The target was 50S ribosomal protein L19 from Lactococcus.

Target sequence: MTQITIKNLITIDQQTETIHQTFSGDYYQKNQSHFLVYQNELAEKVVMKYDHEMLTITRFSTPSTLIKLHPKVSTQAVITTPVGQQVFDVKTKKHEMIPEGFKTDYEFFQGDTKIAQYALSVRFEEE

Starting minibinder sequence: SRRRREVEEAIRLAKKLADGEAGAREALRKALAKVVDGDESIVMLWIIVYITQGGNKRIIRRLIAELEKLLEKVEQ

A model of the two together, with the target as the first chain:
Amino acid sequence: MTQITIKNLITIDQQTETIHQTFSGDYYQKNQSHFLVYQNELAEKVVMKYDHEMLTITRFSTPSTLIKLHPKVSTQAVITTPVGQQVFDVKTKKHEMIPEGFKTDYEFFQGDTKIAQYALSVRFEEE
Amino acid sequence: SRRRREVEEAIRLAKKLADGEAGAREALRKALAKVVDGDESIVMLWIIVYITQGGNKRIIRRLIAELEKLLEKVEQ
């Protein structure tokens, strides 16, 4: 069992909310890729796959949500909302591996407008 | 007005969800669909954060605050 600690500073329209959560989950490594697997507060499985280049977050909802975070490539996030699917451009400002975890800073855009800013830090500890 | 009642219902359900009441999540999703009609509103942005952050309770409280601001702007 692995303890996974997630910290995320989220800013929208000059309002910042801080997420600090701890989950029990699993860690494994395959080749150069690292995987953190846990269930969130909605009992949805979440997989965070990362290496030195990028992070991919998959949330297994209905439908699933996949967010790719790569500092050198603009990506897109497709989010199912109460009024339908919405598509956002994602710009990753920084992604770095740290001892037993990673830090990833990213922004969501709609057109040319930055709508949200994220400073994500994830660490794990074997129990 | 209908708009006012819809926003009030969304606030009520969001507070129930923040208190951990069963069934409130699906009810809130349906109520929010009636409240949001634009994808650029501050309320919609925090709904997106709520979804992508897995239903975090701190985000629910922020959403309530934004819904209350919206309610102040809706005419009776």

Nothing was measured in a lab: every structure and outcome here is a model's prediction.

The first variant carried I51Y in binder helix 3, where the isoleucine's backbone had hydrogen-bonded to target R59. The model found it less likely to bind than the start, which remained the working design. The binder took a different pose, with the tyrosine against target I67, A77, I79 and F108 and hydrogen-bonded to the V78 backbone. The ring may have been too large for the original arrangement.

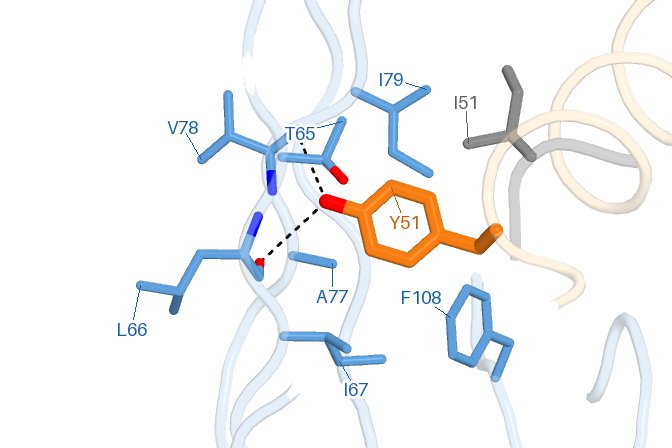
I51Y near target I67, A77, V78, I79 and F108, with the old binder laid onto the new pose, the old side chain gray, the new one orange and target residues blue. Only one of the repeated predictions is pictured each time, with dashes for its possible hydrogen bonds; the discussion ignores those that don't recur across predictions.

I48L changed a helix 3 residue that lay against target I79 and F88. Predicted binding was about as likely as before, and the mutation was not kept. The leucine met target I12 in a different pose, so the similar outcome did not show that the two side chains were interchangeable at the original site.

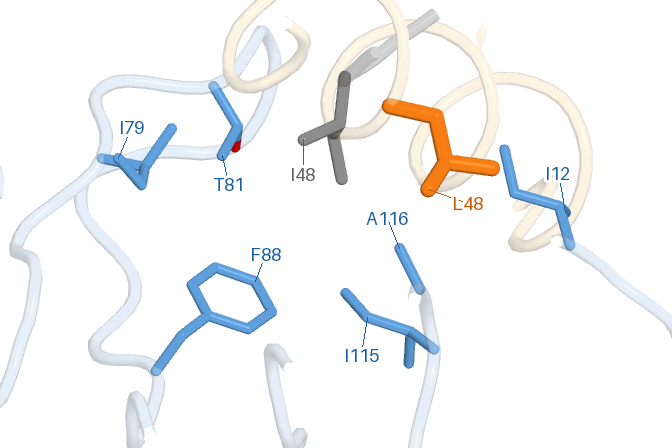
I48L with target I12, I79, T81, F88 and I115.

In helix 4, A65S added a hydroxyl to a residue with no steady target contact. The model saw no real difference, and alanine stayed. The serine also made no lasting contact, which probably explained the indifference.

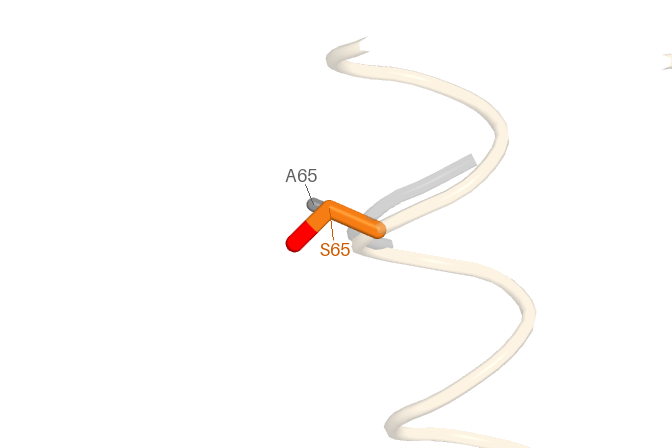
A65S, with no target residue close enough to draw.

I59P replaced a helix 4 isoleucine that rested on target E17 and I19. The modelled chance of binding held about level, and the working design was unchanged. The pose differed, however, and the proline only grazed target I12. Proline usually disrupts a helix, and the contacts did not explain why it was tolerated.

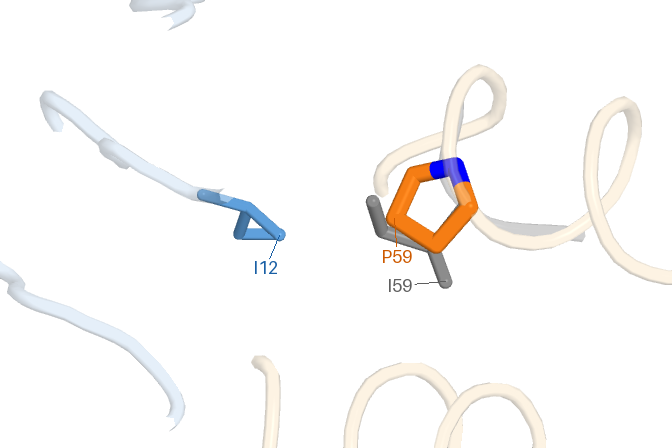
I59P near target I12, with the old binder laid onto the new pose.

R25A shortened a helix 2 arginine that leaned on target L42. This variant was neither more nor less likely to bind, by the model, and was set aside. The alanine had no steady partner, suggesting that the arginine's contact contributed little.

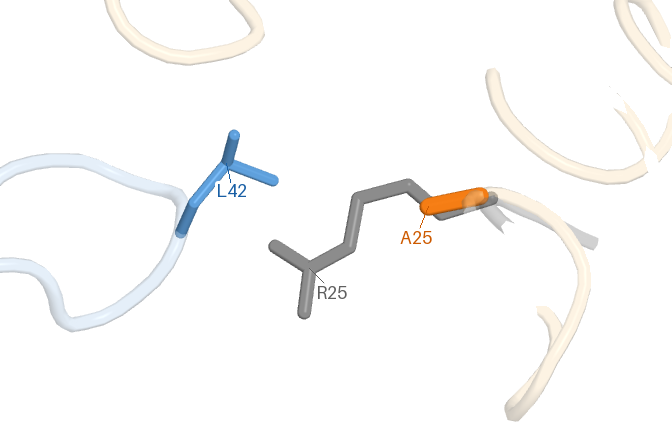
R25A beside target L42.

The next variant combined A33M, D39T and I42M. Binder A33 had touched target P82 and binder I42 had touched target D13, while the loop residue D39 had no consistent contact. Binding became far less likely in the prediction, and all three were dropped. The model could not place the binder with confidence. A methionine at 33 might have crowded target P82, but no mutation was tested alone.

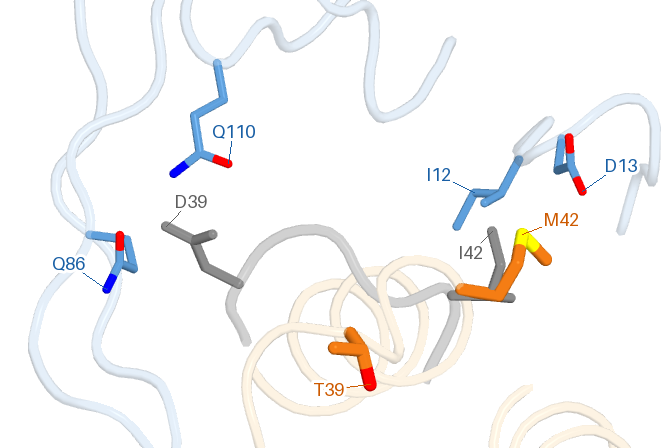
I42M and D39T with target I12, D13, Q86 and Q110.

R29Q removed the charge from a helix 2 residue lying against target P82. The predicted likelihood of binding hardly moved, and arginine was retained. Glutamine kept the contact, and binder I42 picked up target I12. Packing at position 29 apparently did not need a positive charge.

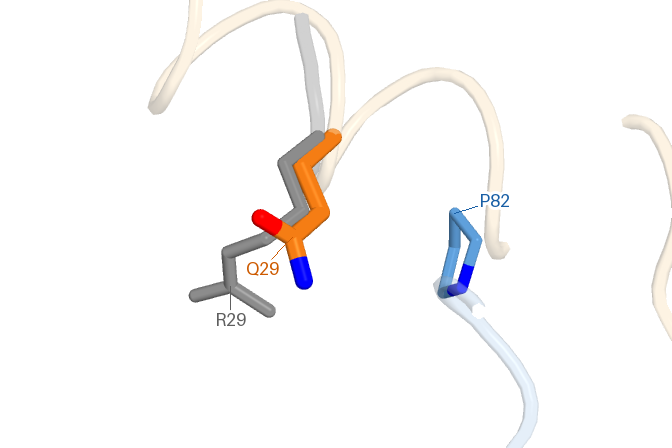
R29Q beside target P82.

A33I, T52V and Q53F came together. Binder A33 had met target P82, binder T52 had met target I79, and binder Q53 had hydrogen-bonded to target N8 while touching I10 and I19. By the model, the variant was much less likely to bind, and it was discarded. No reliable pose emerged. Phenylalanine could not supply the glutamine's hydrogen bond, and isoleucine added bulk at 33, so either could have contributed.

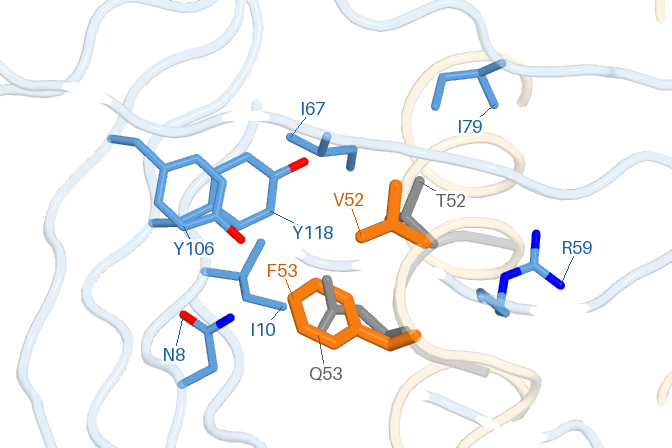
Q53F and T52V with target N8, I10, I67 and I79.

Another variant joined G54S and N56D in the loop after helix 3 with R62Y in helix 4. The glycine had brushed target N40, E41 and L42, and the asparagine had rested on target I19. The arginine had formed a hydrogen bond with target Q15 and a salt bridge with E17. The computed chance of binding fell sharply, so nothing was carried forward. The pose was too uncertain to read. Losing the salt bridge or the glycine's backbone freedom was a plausible cause, though neither was isolated.

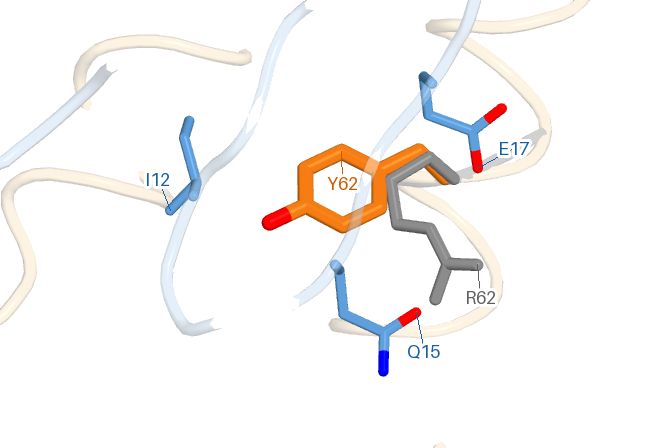
R62Y near target I12, Q15 and E17, with the variant laid onto the earlier design's pose.

D39N, L45R and I48K altered a loop residue without a steady partner and two helix 3 residues. The leucine had covered target I12 and I115, and the isoleucine target I79 and F88. The model judged this variant less likely to bind, and it was not adopted. Binder N39 and K48 both hydrogen-bonded to target Q110, and binder R45 formed a salt bridge with target D13, but contacts made by binder V36, I42 and R58 were lost. The new polar bonds probably did not repay the cost of putting charges against a hydrophobic surface.

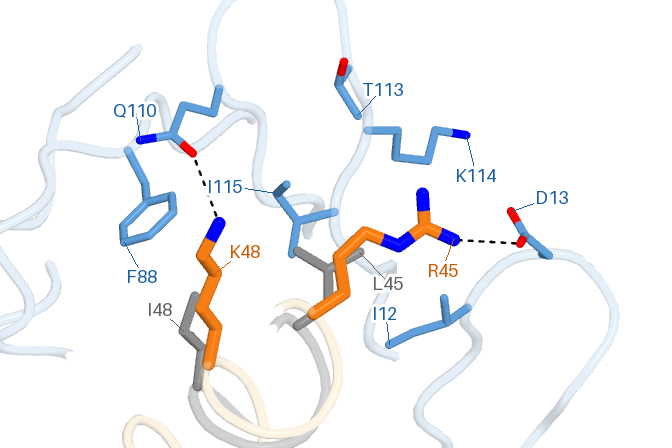
L45R and I48K with target I12, D13, F88, Q110 and I115.

W46L replaced the helix 3 tryptophan that spanned target I12, Q15 and E17. Predicted binding became less likely, and tryptophan stayed. The binder settled differently, with the leucine on target P82 and V83. The broad indole ring may have helped hold helix 3 against the target's strands in a way that leucine could not.

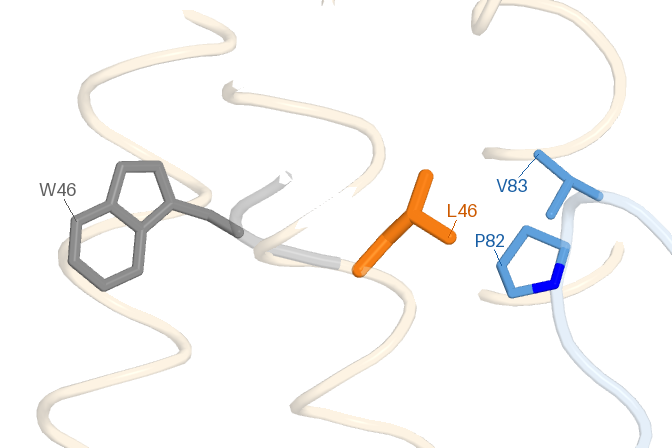
W46L near target P82 and V83, with the old binder laid onto the new pose.

V49A trimmed a helix 3 valine that sat on target I10. This variant was more likely to bind, by the model, and became the working design. The alanine only skimmed target I10, I12 and Y118, but binder W46 now reached target I10, and the backbone of binder G55 hydrogen-bonded to target Q21. Binder Q53 and I59 lost their contacts with target I19 and E17, respectively. The smaller side chain may have let the helix and the following loop seat more closely.

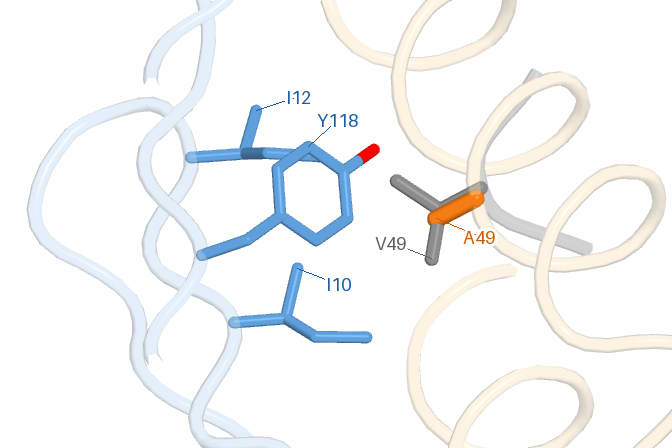
V49A with target I10, I12 and Y118.

R25A, W46Y and Q53N were then made on that design. The arginine had touched target L42, the tryptophan had covered target I10, I12, Q15 and E17, and the glutamine had engaged target N8 and I10. The prediction made binding far less likely, and the variant was rejected. The alanine lacked a steady contact and the tyrosine kept only target I12, while the asparagine still bonded to target N8 and touched I19. Hydrogen bonds from binder G55 and R62 also vanished. Because R25A alone had been neutral earlier, the smaller side chains at 46 and 53 were the likelier causes.

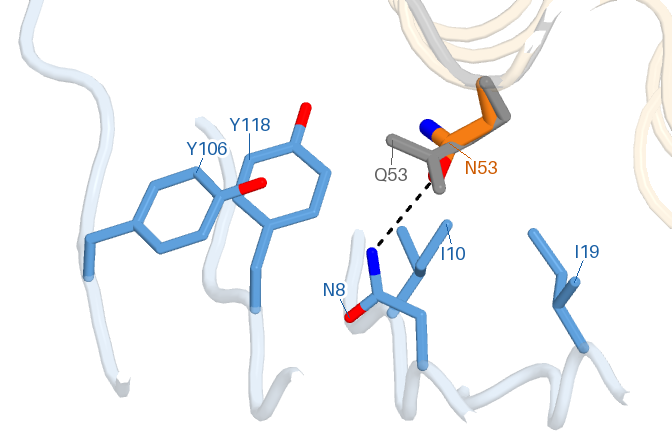
Q53N with target N8, I10, I19, Y106 and Y118.

D39L, A49L and Q53R followed. The aspartate had lightly touched target Q86 and Q110, the alanine had skimmed target I10, I12 and Y118, and the glutamine had bonded to target N8 and lain on I10. The modelled likelihood of binding dropped steeply, leaving the working design as it was. No dependable pose was found. Renewed bulk at 49 would fit the lesson of V49A, but the other mutations could also have been responsible.

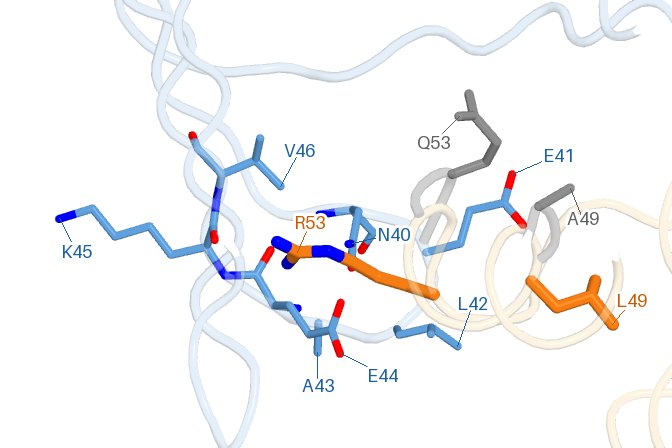
Q53R and A49L near target N40, E41, L42 and E44, with the variant laid onto the earlier design's pose.

L45A, T52I and N56D changed a leucine on target I12 and I115, a threonine on target I79 and an asparagine on target I19. The model rated the combination more likely to bind, and all three entered the working design. Binder I52 reached target I67 and F108 as well as I79, while binder A45 retained target I12. Binder D56 stayed on target I19, although close to the like charge of E41. Binder Q53 traded target I10 for I19 and Q21, hydrogen-bonding to the latter, and binder I48 lost target I79. Fuller hydrophobic packing at 52 was a reasonable explanation, but the credit could not be assigned to one mutation.

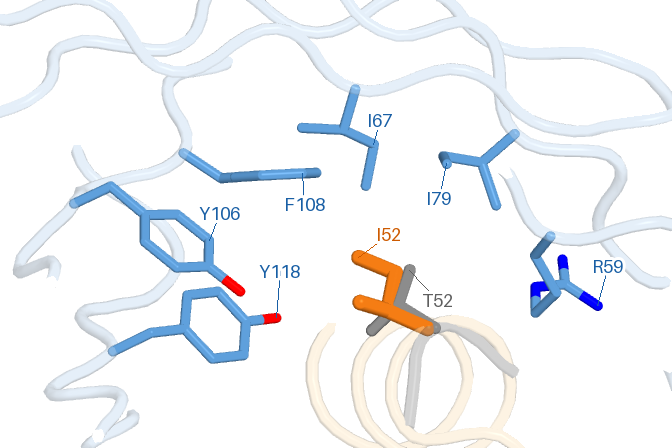
T52I with target R59, I67, I79, Y106 and F108.

I42L, I52V and R62F were tried together. Binder I42 had touched target D13, binder I52 had lain among target I67, I79 and F108, and binder R62 had touched target Q15 and paired with the charge of E17. Binding was predicted to be much less likely, and none was kept. The leucine still met target D13, but the valine held only target F108, and the phenylalanine touched target E17 without a salt bridge. Binder W46 and A49 also lost target I10. Thinner packing and the missing charge pair may both have mattered.

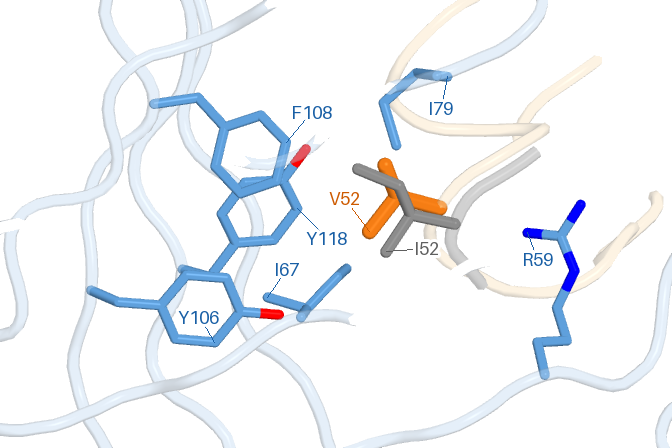
I52V with target I67, I79, Y106, F108 and Y118.

V36Y, G54Y and R62G affected separate parts of the binder. The valine had rested on target V83, the glycine had made backbone-to-backbone hydrogen bonds with target E41 and L42, and the arginine had engaged target Q15 and E17. This variant was far less likely to bind in the model's view and was abandoned. Its placement was unreliable, so there were no new contacts to interpret. Crowding by either tyrosine, or loss of the salt bridge, could have been the cause.

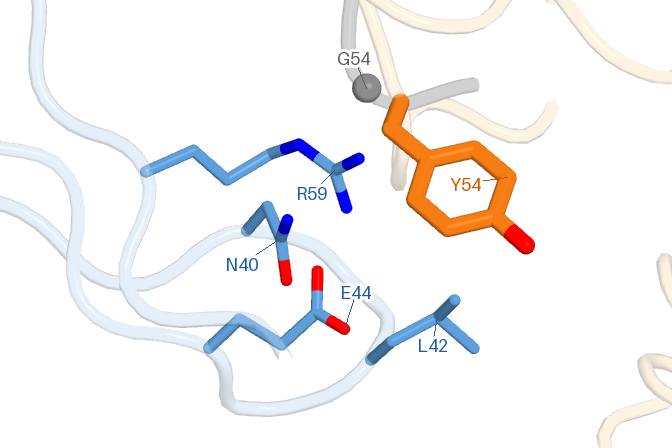
G54Y with target N40, L42, E44 and R59.

G55K put a long, charged side chain on the loop glycine whose backbone bonded to target Q21. That mutation alone made predicted binding far less likely, and glycine was retained. The pose shifted, the lysine made only glancing contact with target E41 and L42, and binder Q53 stopped packing against target Q21. The loop probably needed glycine's small size or its unusual backbone angles.

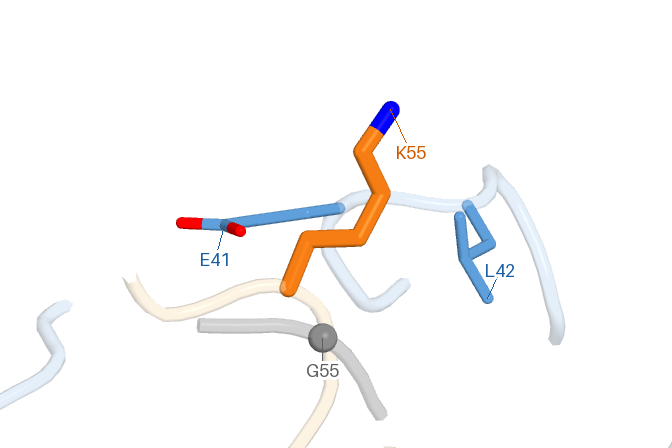
G55K beside target E41 and L42.

The best design overall carried L45A, V49A, T52I and N56D. By the model, it was far more likely to bind than the start, and its interface was predicted with confidence.

Final sequence: SRRRREVEEAIRLAKKLADGEAGAREALRKALAKVVDGDESIVMAWIIAYIIQGGDKRIIRRLIAELEKLLEKVEQ

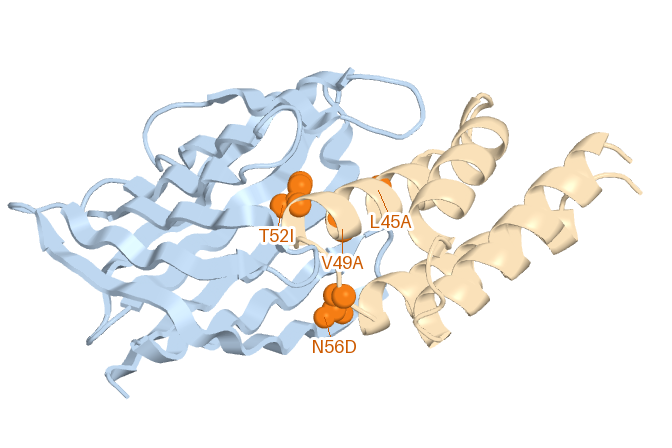
The whole final complex, with the target pale blue, the binder pale orange and the side chains that differ from the start as orange spheres.

For this target, the predictions favored a largely hydrophobic helix 3 that mixed large and small side chains. On the binder, that meant tryptophan at 46 across target I10, I12, Q15 and E17, alanine at 49 over target I10, and an aliphatic residue at 48 against target F88. Isoleucine was preferred to tyrosine at binder position 51. Isoleucine at 52, against target I67, I79 and F108, was favored only as part of a set with binder A45 and D56.

Around that core, the best prediction kept binder Q53 bonded to target N8 and Q21, the backbones of binder G54 and G55 bonded to target E41, L42 and Q21, and binder R62 paired with target E17. Every variant that altered one of these binder residues was far less likely to bind by the model, although only G55 was tested alone. Helix 2 covered target P82 and V83 and tolerated the loss of either arginine at 25 or 29.

The predictions argued most directly against leucine at binder position 46, tyrosine at 51 and lysine at 55. Combined mutations also cautioned against positive charges at 45 and 48, valine at 52, and extra bulk at 33, 36, 49 or 54.